Substitutions in a nanobody designed against a DUF222 domain protein

The target was a DUF222 domain-containing protein from Mycobacteriales, and the sequence used may be a single domain of it.

Target sequence: MTSDANTDRVGGEPRELLLRAIACITITRDRGGGGILSGKLPQELAEPFTRALMRIEAELLLHDADLFTATSGETRTQSERRADAFTAMILRLDD

The starting design was a nanobody (VHH) of 122 residues. It could not be placed on the target with confidence, so it offered no dependable contacts to reason from.

Starting sequence: QVQLVESGGGLVQPGGSLRLSCAASGFSIKHANVGWYRQAPGKQRELVARFSVSGFIYYADSVKGRFTISGDNAKNTVYLQMNSLKPEDTAVYYCNAIDLREISLSGPNDYWGQGTQVTVSS

In silico complex, binder last:
């Protein structure tokens, strides 16, 4: 039987791999008060990181599609959803 | 566990104002995407305003310029300030949250309050 162990996975990927991926990323502040994330992931970390991010983003997309009915107004962009997905991953890993 | 409790609804005349509150427990709103929805009798529930942890804010066209969503992290409470109210704003207003710390890949991820009635009538 497959199950998601709550201790070991974030976005369907091993927590340890994602933590190692985050360790390759630095945040520097720019003059506008924002942050720039930079780094280079080795292939064996980039794959699980990308998969986890995309899975979380897909869950957020399904939620957005389900709750937006008819609107001529503003919808959430993919980049906004990606930012929320990244935030969700970081917050889960910070546990 | 997780609970969202809306308050502040009531009867108000057209052109009036109300401030809705959504008190959250069991998670921190600073780590959540939160929103207000409303449902009039016989209608589908619709998104009114939404605020994400990433700082993005959405308002439905029908409420832009009249409604403002905000939050108070210290009180763990989300607000909807509703000004220039119209009879068309009459509905049950629901608070919704997704705790970004607890996203499940098998969904669903939404928490809902029980709602608060807003009635705009002369």
């Amino acid at each position: 039987m497959t199950s998601d162990a709550n201790t070991d996975r974030v976005g369907g990927e091993p927590r340890e791999l994602l933590l190692r991926a985050i360790a390759c990323i630095t945040i520097t502040r720019d003059r506008g008060g924002g942050g720039i994330l930079s780094g280079k992931l080795p292939q064996e970390l980039a794959e699980p990181f990308t998969r986890a991010l995309m899975r979380i983003e897909a869950e957020l997309l399904l939620h957005d599609a389900d709750l937006f009915t008819a609107t001529s107004g503003e919808t959430r962009t993919q980049s906004e959803r990606r930012a929320d997905a990244f935030t969700a991953m970081i917050l889960r890993l910070d546990d | 566990q997780v609970q969202l409790v809306e308050s502040g609804g009531g009867l108000v005349q057209p052109g009036g104002s109300l401030r809705l509150s959504c008190a959250a427990s069991g998670f921190s709103i600073k780590h959540a995407n939160v929103g207000w929805y409303r449902q009039a009798p016989g209608k589908q529930r619709e998104l009114v305003a939404r605020f994400s942890v990433s700082g993005f804010i959405y308002y439905a066209d029908s409420v832009k310029g009249r409604f403002t969503i905000s939050g108070d992290n210290a009180k763990n409470t989300v607000y909807l300030q509703m000004n220039s109210l119209k009879p068309e704003d009459t509905a049950v207003y629901y608070c919704n949250a997704i705790d970004l710390r607890e996203i499940s890949l098998s969904g669903p991820n939404d928490y809902w309050g029980q709602g608060t009635q807003v009635t705009v009538s002369s």

All structures and binding changes here were computed, and none was measured. Residues are numbered sequentially along each chain, without an antibody numbering scheme. Each candidate carried one nanobody substitution and was compared with the reference, the best design up to that point.

1. As far as predicted binding went, L100W in CDR3 was detrimental. Tryptophan offers a larger nonpolar surface than leucine, but neither version had a dependable placement on the target, so contacts could not explain the decline.

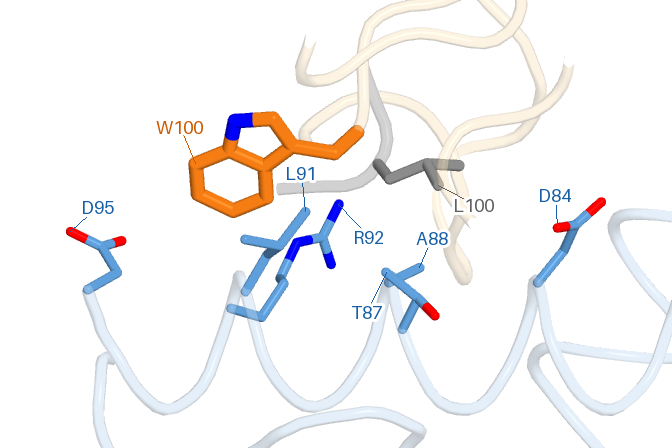
L100W near target residues A88, L91 and R92, with the old side chain in gray, the new one in orange and the target's residues in blue. Only one of the repeated predictions is pictured each time, with dashes for its possible hydrogen bonds; a bond that most other predictions lack is treated as absent in the text.

2. The variant F56R gave a predicted loss of affinity. It exchanged an aromatic ring in CDR2 for a flexible, positively charged side chain. The binding position remained uncertain, and so did the cause.

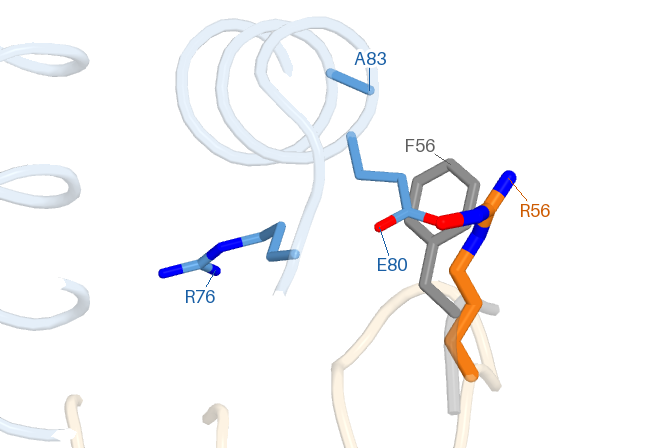
F56R with target residues R76, E80 and A83.

3. For modelled binding to the target, S54Q was harmful. Glutamine kept this CDR2 position polar while lengthening it, but the complex was still too poorly defined to show why that mattered.

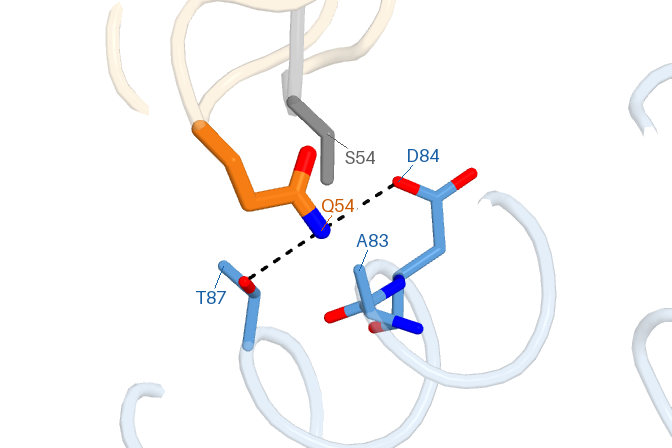
S54Q beside target residues A83, D84 and T87.

4. The computed consequence of L105Y for complex formation was essentially no difference. The nanobody did acquire a definable position, with the CDR3 tyrosine resting against target E59 and L62. That brought no clear advantage, and the starting design remained the reference.

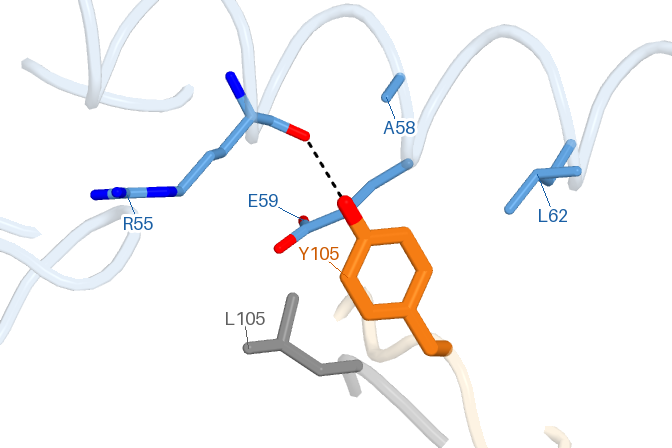
L105Y near target residues E59 and L62, with the old binder laid onto the new pose.

5. Predicted binding worsened with R101N. A long, positive CDR3 side chain became a short, neutral amide. Neither version docked convincingly, so no particular interaction could be blamed.

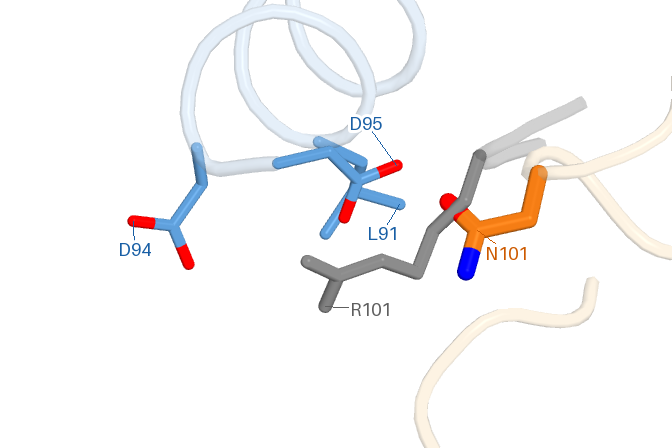
R101N with target residues L91, D94 and D95.

6. Compared with the reference, the nanobody carrying N33D showed a predicted gain in affinity. The previously unplaced binder now settled with this CDR1 aspartate in a salt bridge to target R76. Aspartate is about the size of asparagine, so the added charge probably helped anchor the complex, despite the like charge of target D84 nearby. N33D was carried forward.

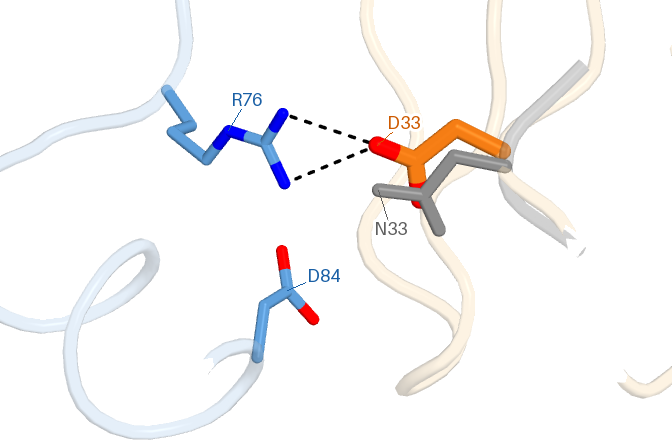
N33D alongside target residues R76 and D84.

7. Y58F was detrimental to modelled binding. The CDR2 tyrosine had lain against target T75, R76 and E80 and hydrogen-bonded to E80. Phenylalanine, lacking the hydroxyl, kept only the T75 contact, while binder R50 came close to the similarly charged target R76. The hydroxyl probably helped hold the ring against this polar patch.

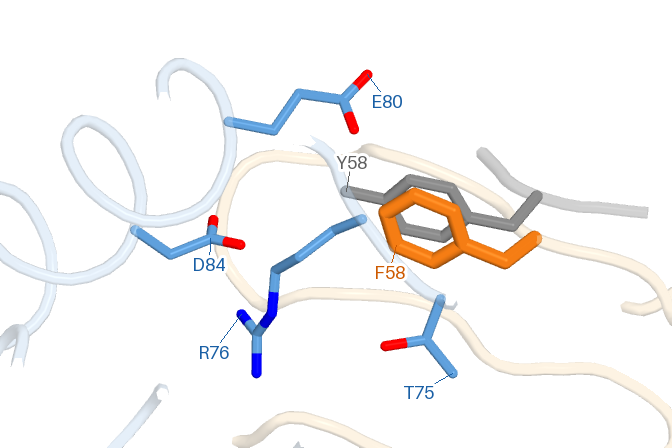
Y58F among target residues T75, R76 and E80.

8. The variant I98T came out at roughly equal predicted affinity. The CDR3 isoleucine had packed against target H63. Threonine kept that contact and added a hydrogen bond to H63, as did binder D110. However, binder R50 lost its packing with target L67, and binder Y58 its packing with target E80. The gains and losses may have cancelled, and the reference kept isoleucine.

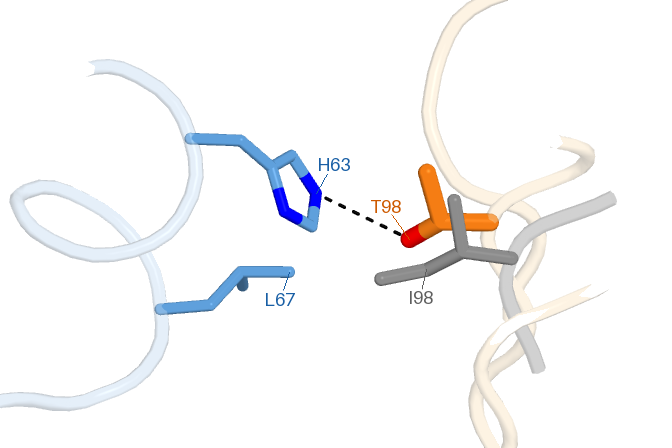
I98T next to target residues H63 and L67.

9. S54D was harmful to computed binding. Serine had fitted closely against a target helix, hydrogen-bonding to the backbone of A83 and to D84 and T87. Aspartate still bonded to T87 and the D84 backbone, but it lost the A83 bond and put a negative charge beside D84. Binder D61 also approached the like-charged target E74. Repulsion and extra bulk were plausible causes.

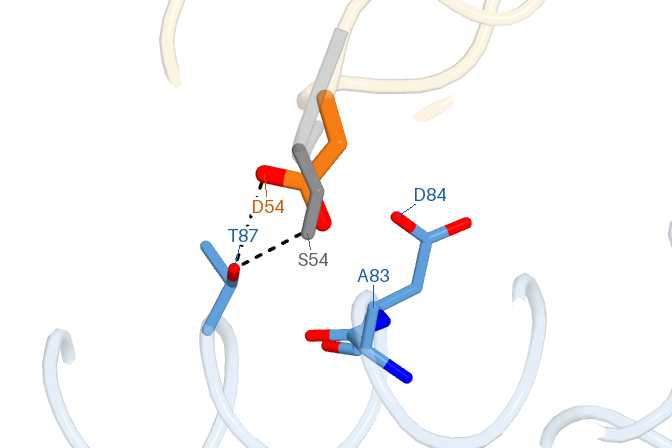
S54D with target residues A83, D84 and T87.

10. The predicted consequence of S54I for complex formation was a large loss. The nanobody no longer had a reliable placement. Isoleucine is bulkier than serine and its side chain cannot hydrogen-bond to target A83, D84 or T87. Together with the glutamine and aspartate results, this suggested a site suited to a small, neutral hydroxyl.

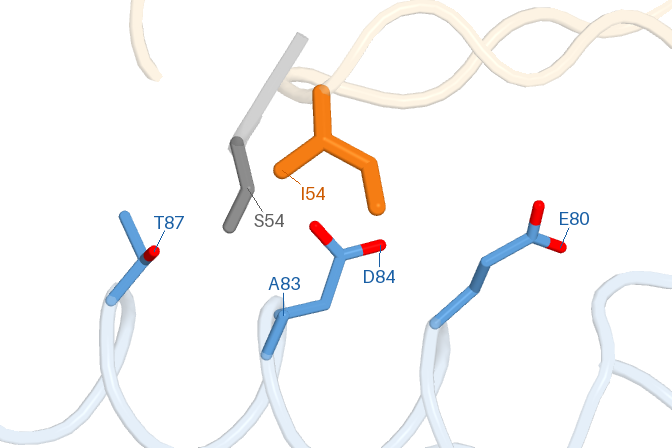
S54I near target residues A83, D84 and T87.

11. Modelled binding worsened sharply with F56S. Phenylalanine had covered target E80, A83 and D84, and with serine the docked arrangement became uncertain. Even charged residues have carbon atoms that a ring can lie against. A broad, flat side chain seemed to matter here, which was also consistent with the earlier arginine result.

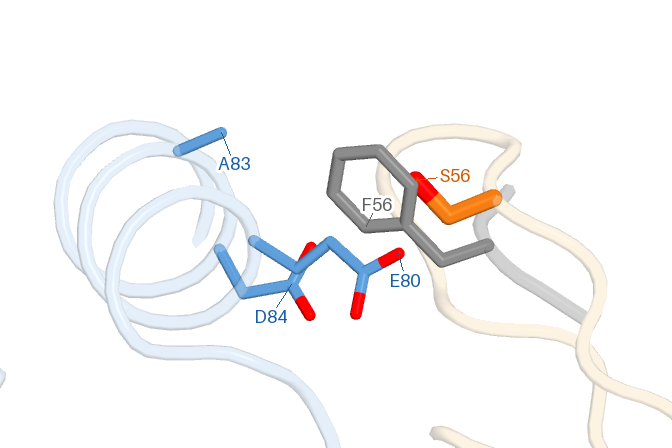
F56S beside target residues E80, A83 and D84.

12. Relative to the reference, the binder carrying V53K showed a large loss of predicted affinity. The CDR2 valine had nestled against target D84 and T87, whereas the lysine variant could not be positioned reliably. Although lysine might in principle pair with D84, its length probably did not suit such a close fit.

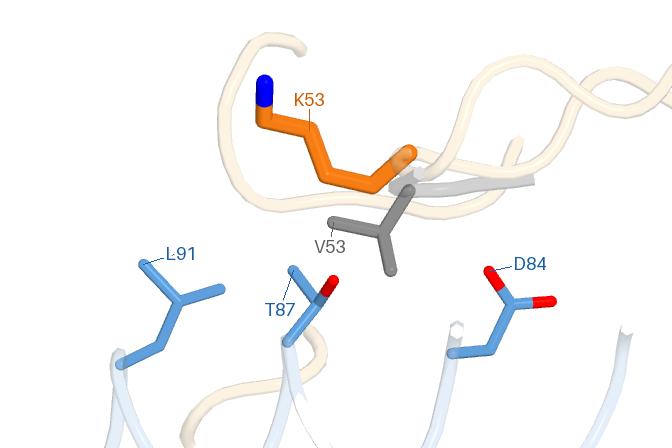
V53K with target residues D84, T87 and L91.

13. L100W, now made alongside N33D, was beneficial for predicted binding. Leucine had touched target A88 and formed a backbone hydrogen bond to R92. Tryptophan kept both and reached target E59 and L60, apparently filling more of the space between helices. Binder D61 also gained contact with target S72 and G73, though binder R50 and S54 gave up some packing and R50 neared target R76. The same substitution had hurt in candidate 1, so its value depended on N33D, perhaps because the ring needed an established pose. This candidate became the reference.

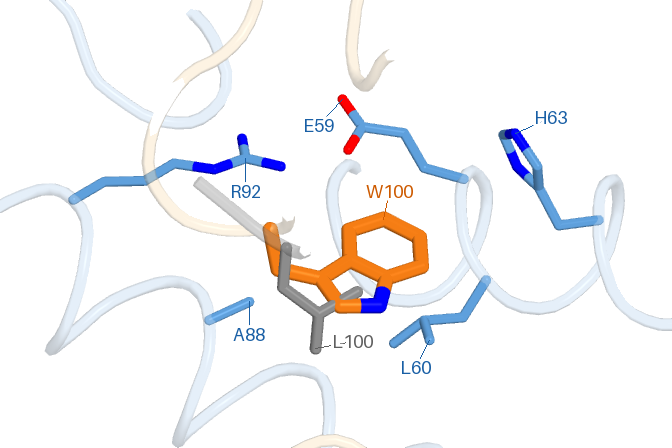
L100W among target residues E59, L60, A88 and R92.

14. The variant I103N brought a predicted affinity gain. The CDR3 isoleucine had simply rested on target R92. Asparagine retained that contact and hydrogen-bonded to the backbone of target N6 and R9, in a loop where an amide can find exposed polar groups. The backbones of binder E102 and P108 also gained hydrogen bonds to target R92 and H63, respectively, and framework W112 met target L67, suggesting a better-seated CDR3. I103N was carried forward.

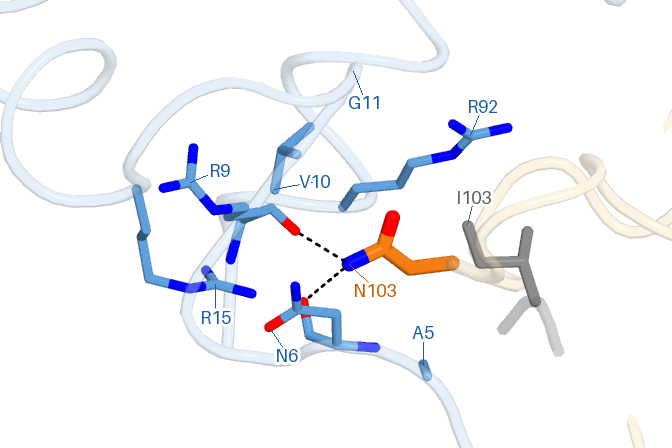
I103N with target residues N6, R9 and R92.

15. For modelled binding, R50V was harmful. The CDR2 arginine had packed against target F68, though it sat near the positive target R76. Valine removed that charge but made no lasting contact. Framework Y37 lost its hydrogen bond to the backbone of target L67, and a new backbone bond from binder L47 to target T71 apparently did not compensate.

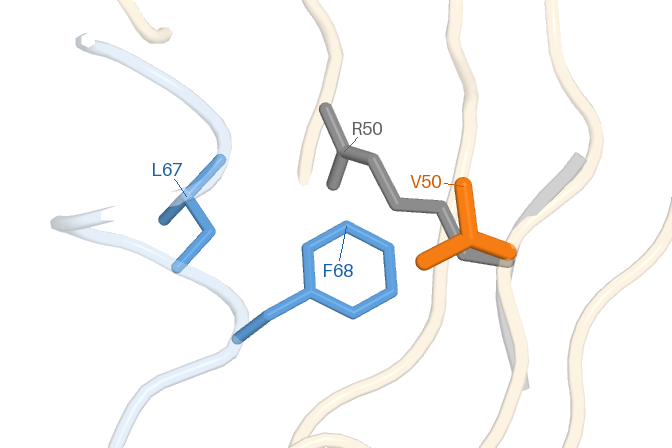
R50V near target residues L67 and F68.

16. The computed consequence of V53Y for complex formation was a large loss. With a bulky ring replacing the valine against target D84 and T87, the model no longer settled on a position for the nanobody. Lysine and tyrosine differ chemically but are both much larger than valine, pointing to limited room.

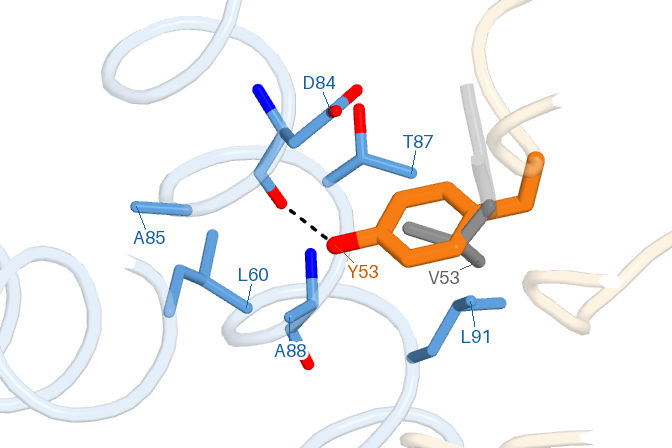
V53Y beside target residues D84, T87 and A88.

17. Predicted binding worsened greatly with I98D. Where isoleucine had packed against target H63, aspartate only grazed H63 and L67. Binder Y37, R50 and W100 also lost packing with target L67, F68 and E59, respectively. Since threonine had been tolerated, the likely problem was the charge or the loss of a branched shape, more than polarity itself.

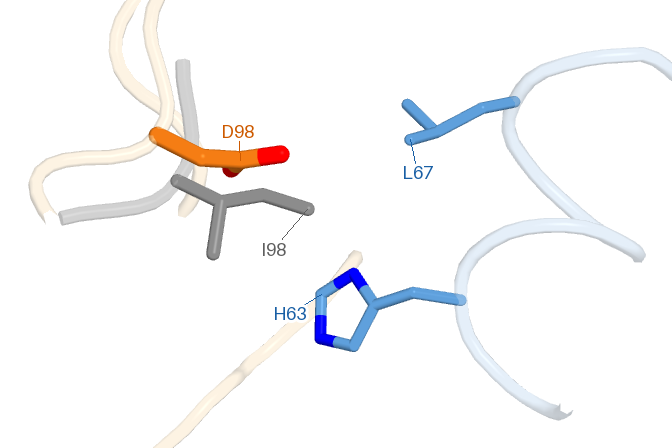
I98D with target residues H63 and L67.

18. Compared with the reference, the nanobody carrying R50L showed a loss of predicted affinity. Leucine gave up arginine's contact with target F68 and scarcely reached R76. Binder Y37 again lost its bond to the target L67 backbone, while binder Y58 and W100 lost packing with target F68 and H63, respectively. As with valine, arginine's reach seemed to be worth more than relief from charge repulsion.

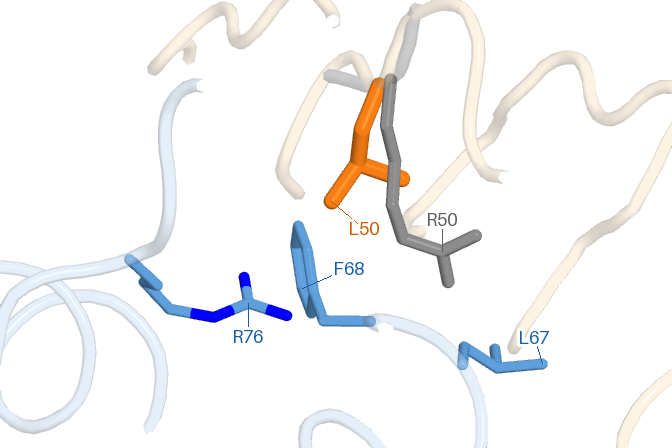
R50L near target residues L67, F68 and R76.

The best design overall was candidate 14, combining N33D, L100W and I103N. Its predicted binding was far better than that of the starting design, and its interface was modelled with confidence.

Final sequence: QVQLVESGGGLVQPGGSLRLSCAASGFSIKHADVGWYRQAPGKQRELVARFSVSGFIYYADSVKGRFTISGDNAKNTVYLQMNSLKPEDTAVYYCNAIDWRENSLSGPNDYWGQGTQVTVSS

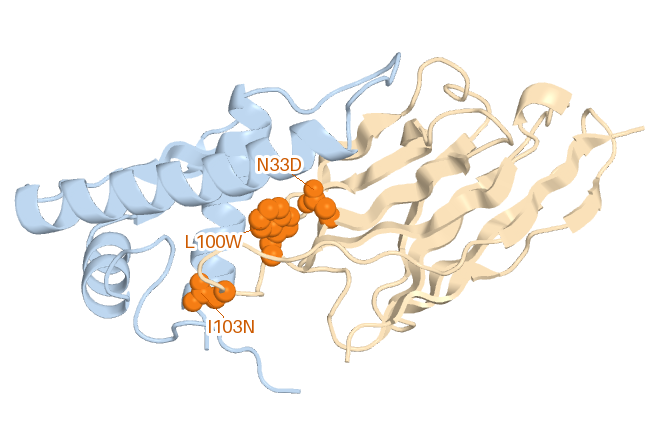
The whole final complex, with the target in pale blue, the binder in pale orange and the side chains that differ from the start as orange spheres.

Against this target, the predictions favored a negative charge at binder position 33 to meet target R76, and a CDR2 fitted closely to the helix spanning target E80 to T87. That meant a compact valine at 53, a small hydroxyl at 54, an aromatic ring at 56 and a tyrosine at 58 to hydrogen-bond with target E80. The long arginine at 50 was preferred for reaching target F68.

In CDR3, the predictions favored an uncharged, branched residue at 98 against target H63, a tryptophan at 100 between the helices once D33 was present, and an amide at 103 to engage the target's N-terminal loop. Framework residues also contributed, including binder Y37 at target L67 and binder K64 in a salt bridge with target E74, though neither was varied. The predictions argued against enlarging binder positions 53 or 54, placing aspartate at 54 or 98, removing the ring at 56 or the hydroxyl at 58, and shortening 50 to a nonpolar side chain.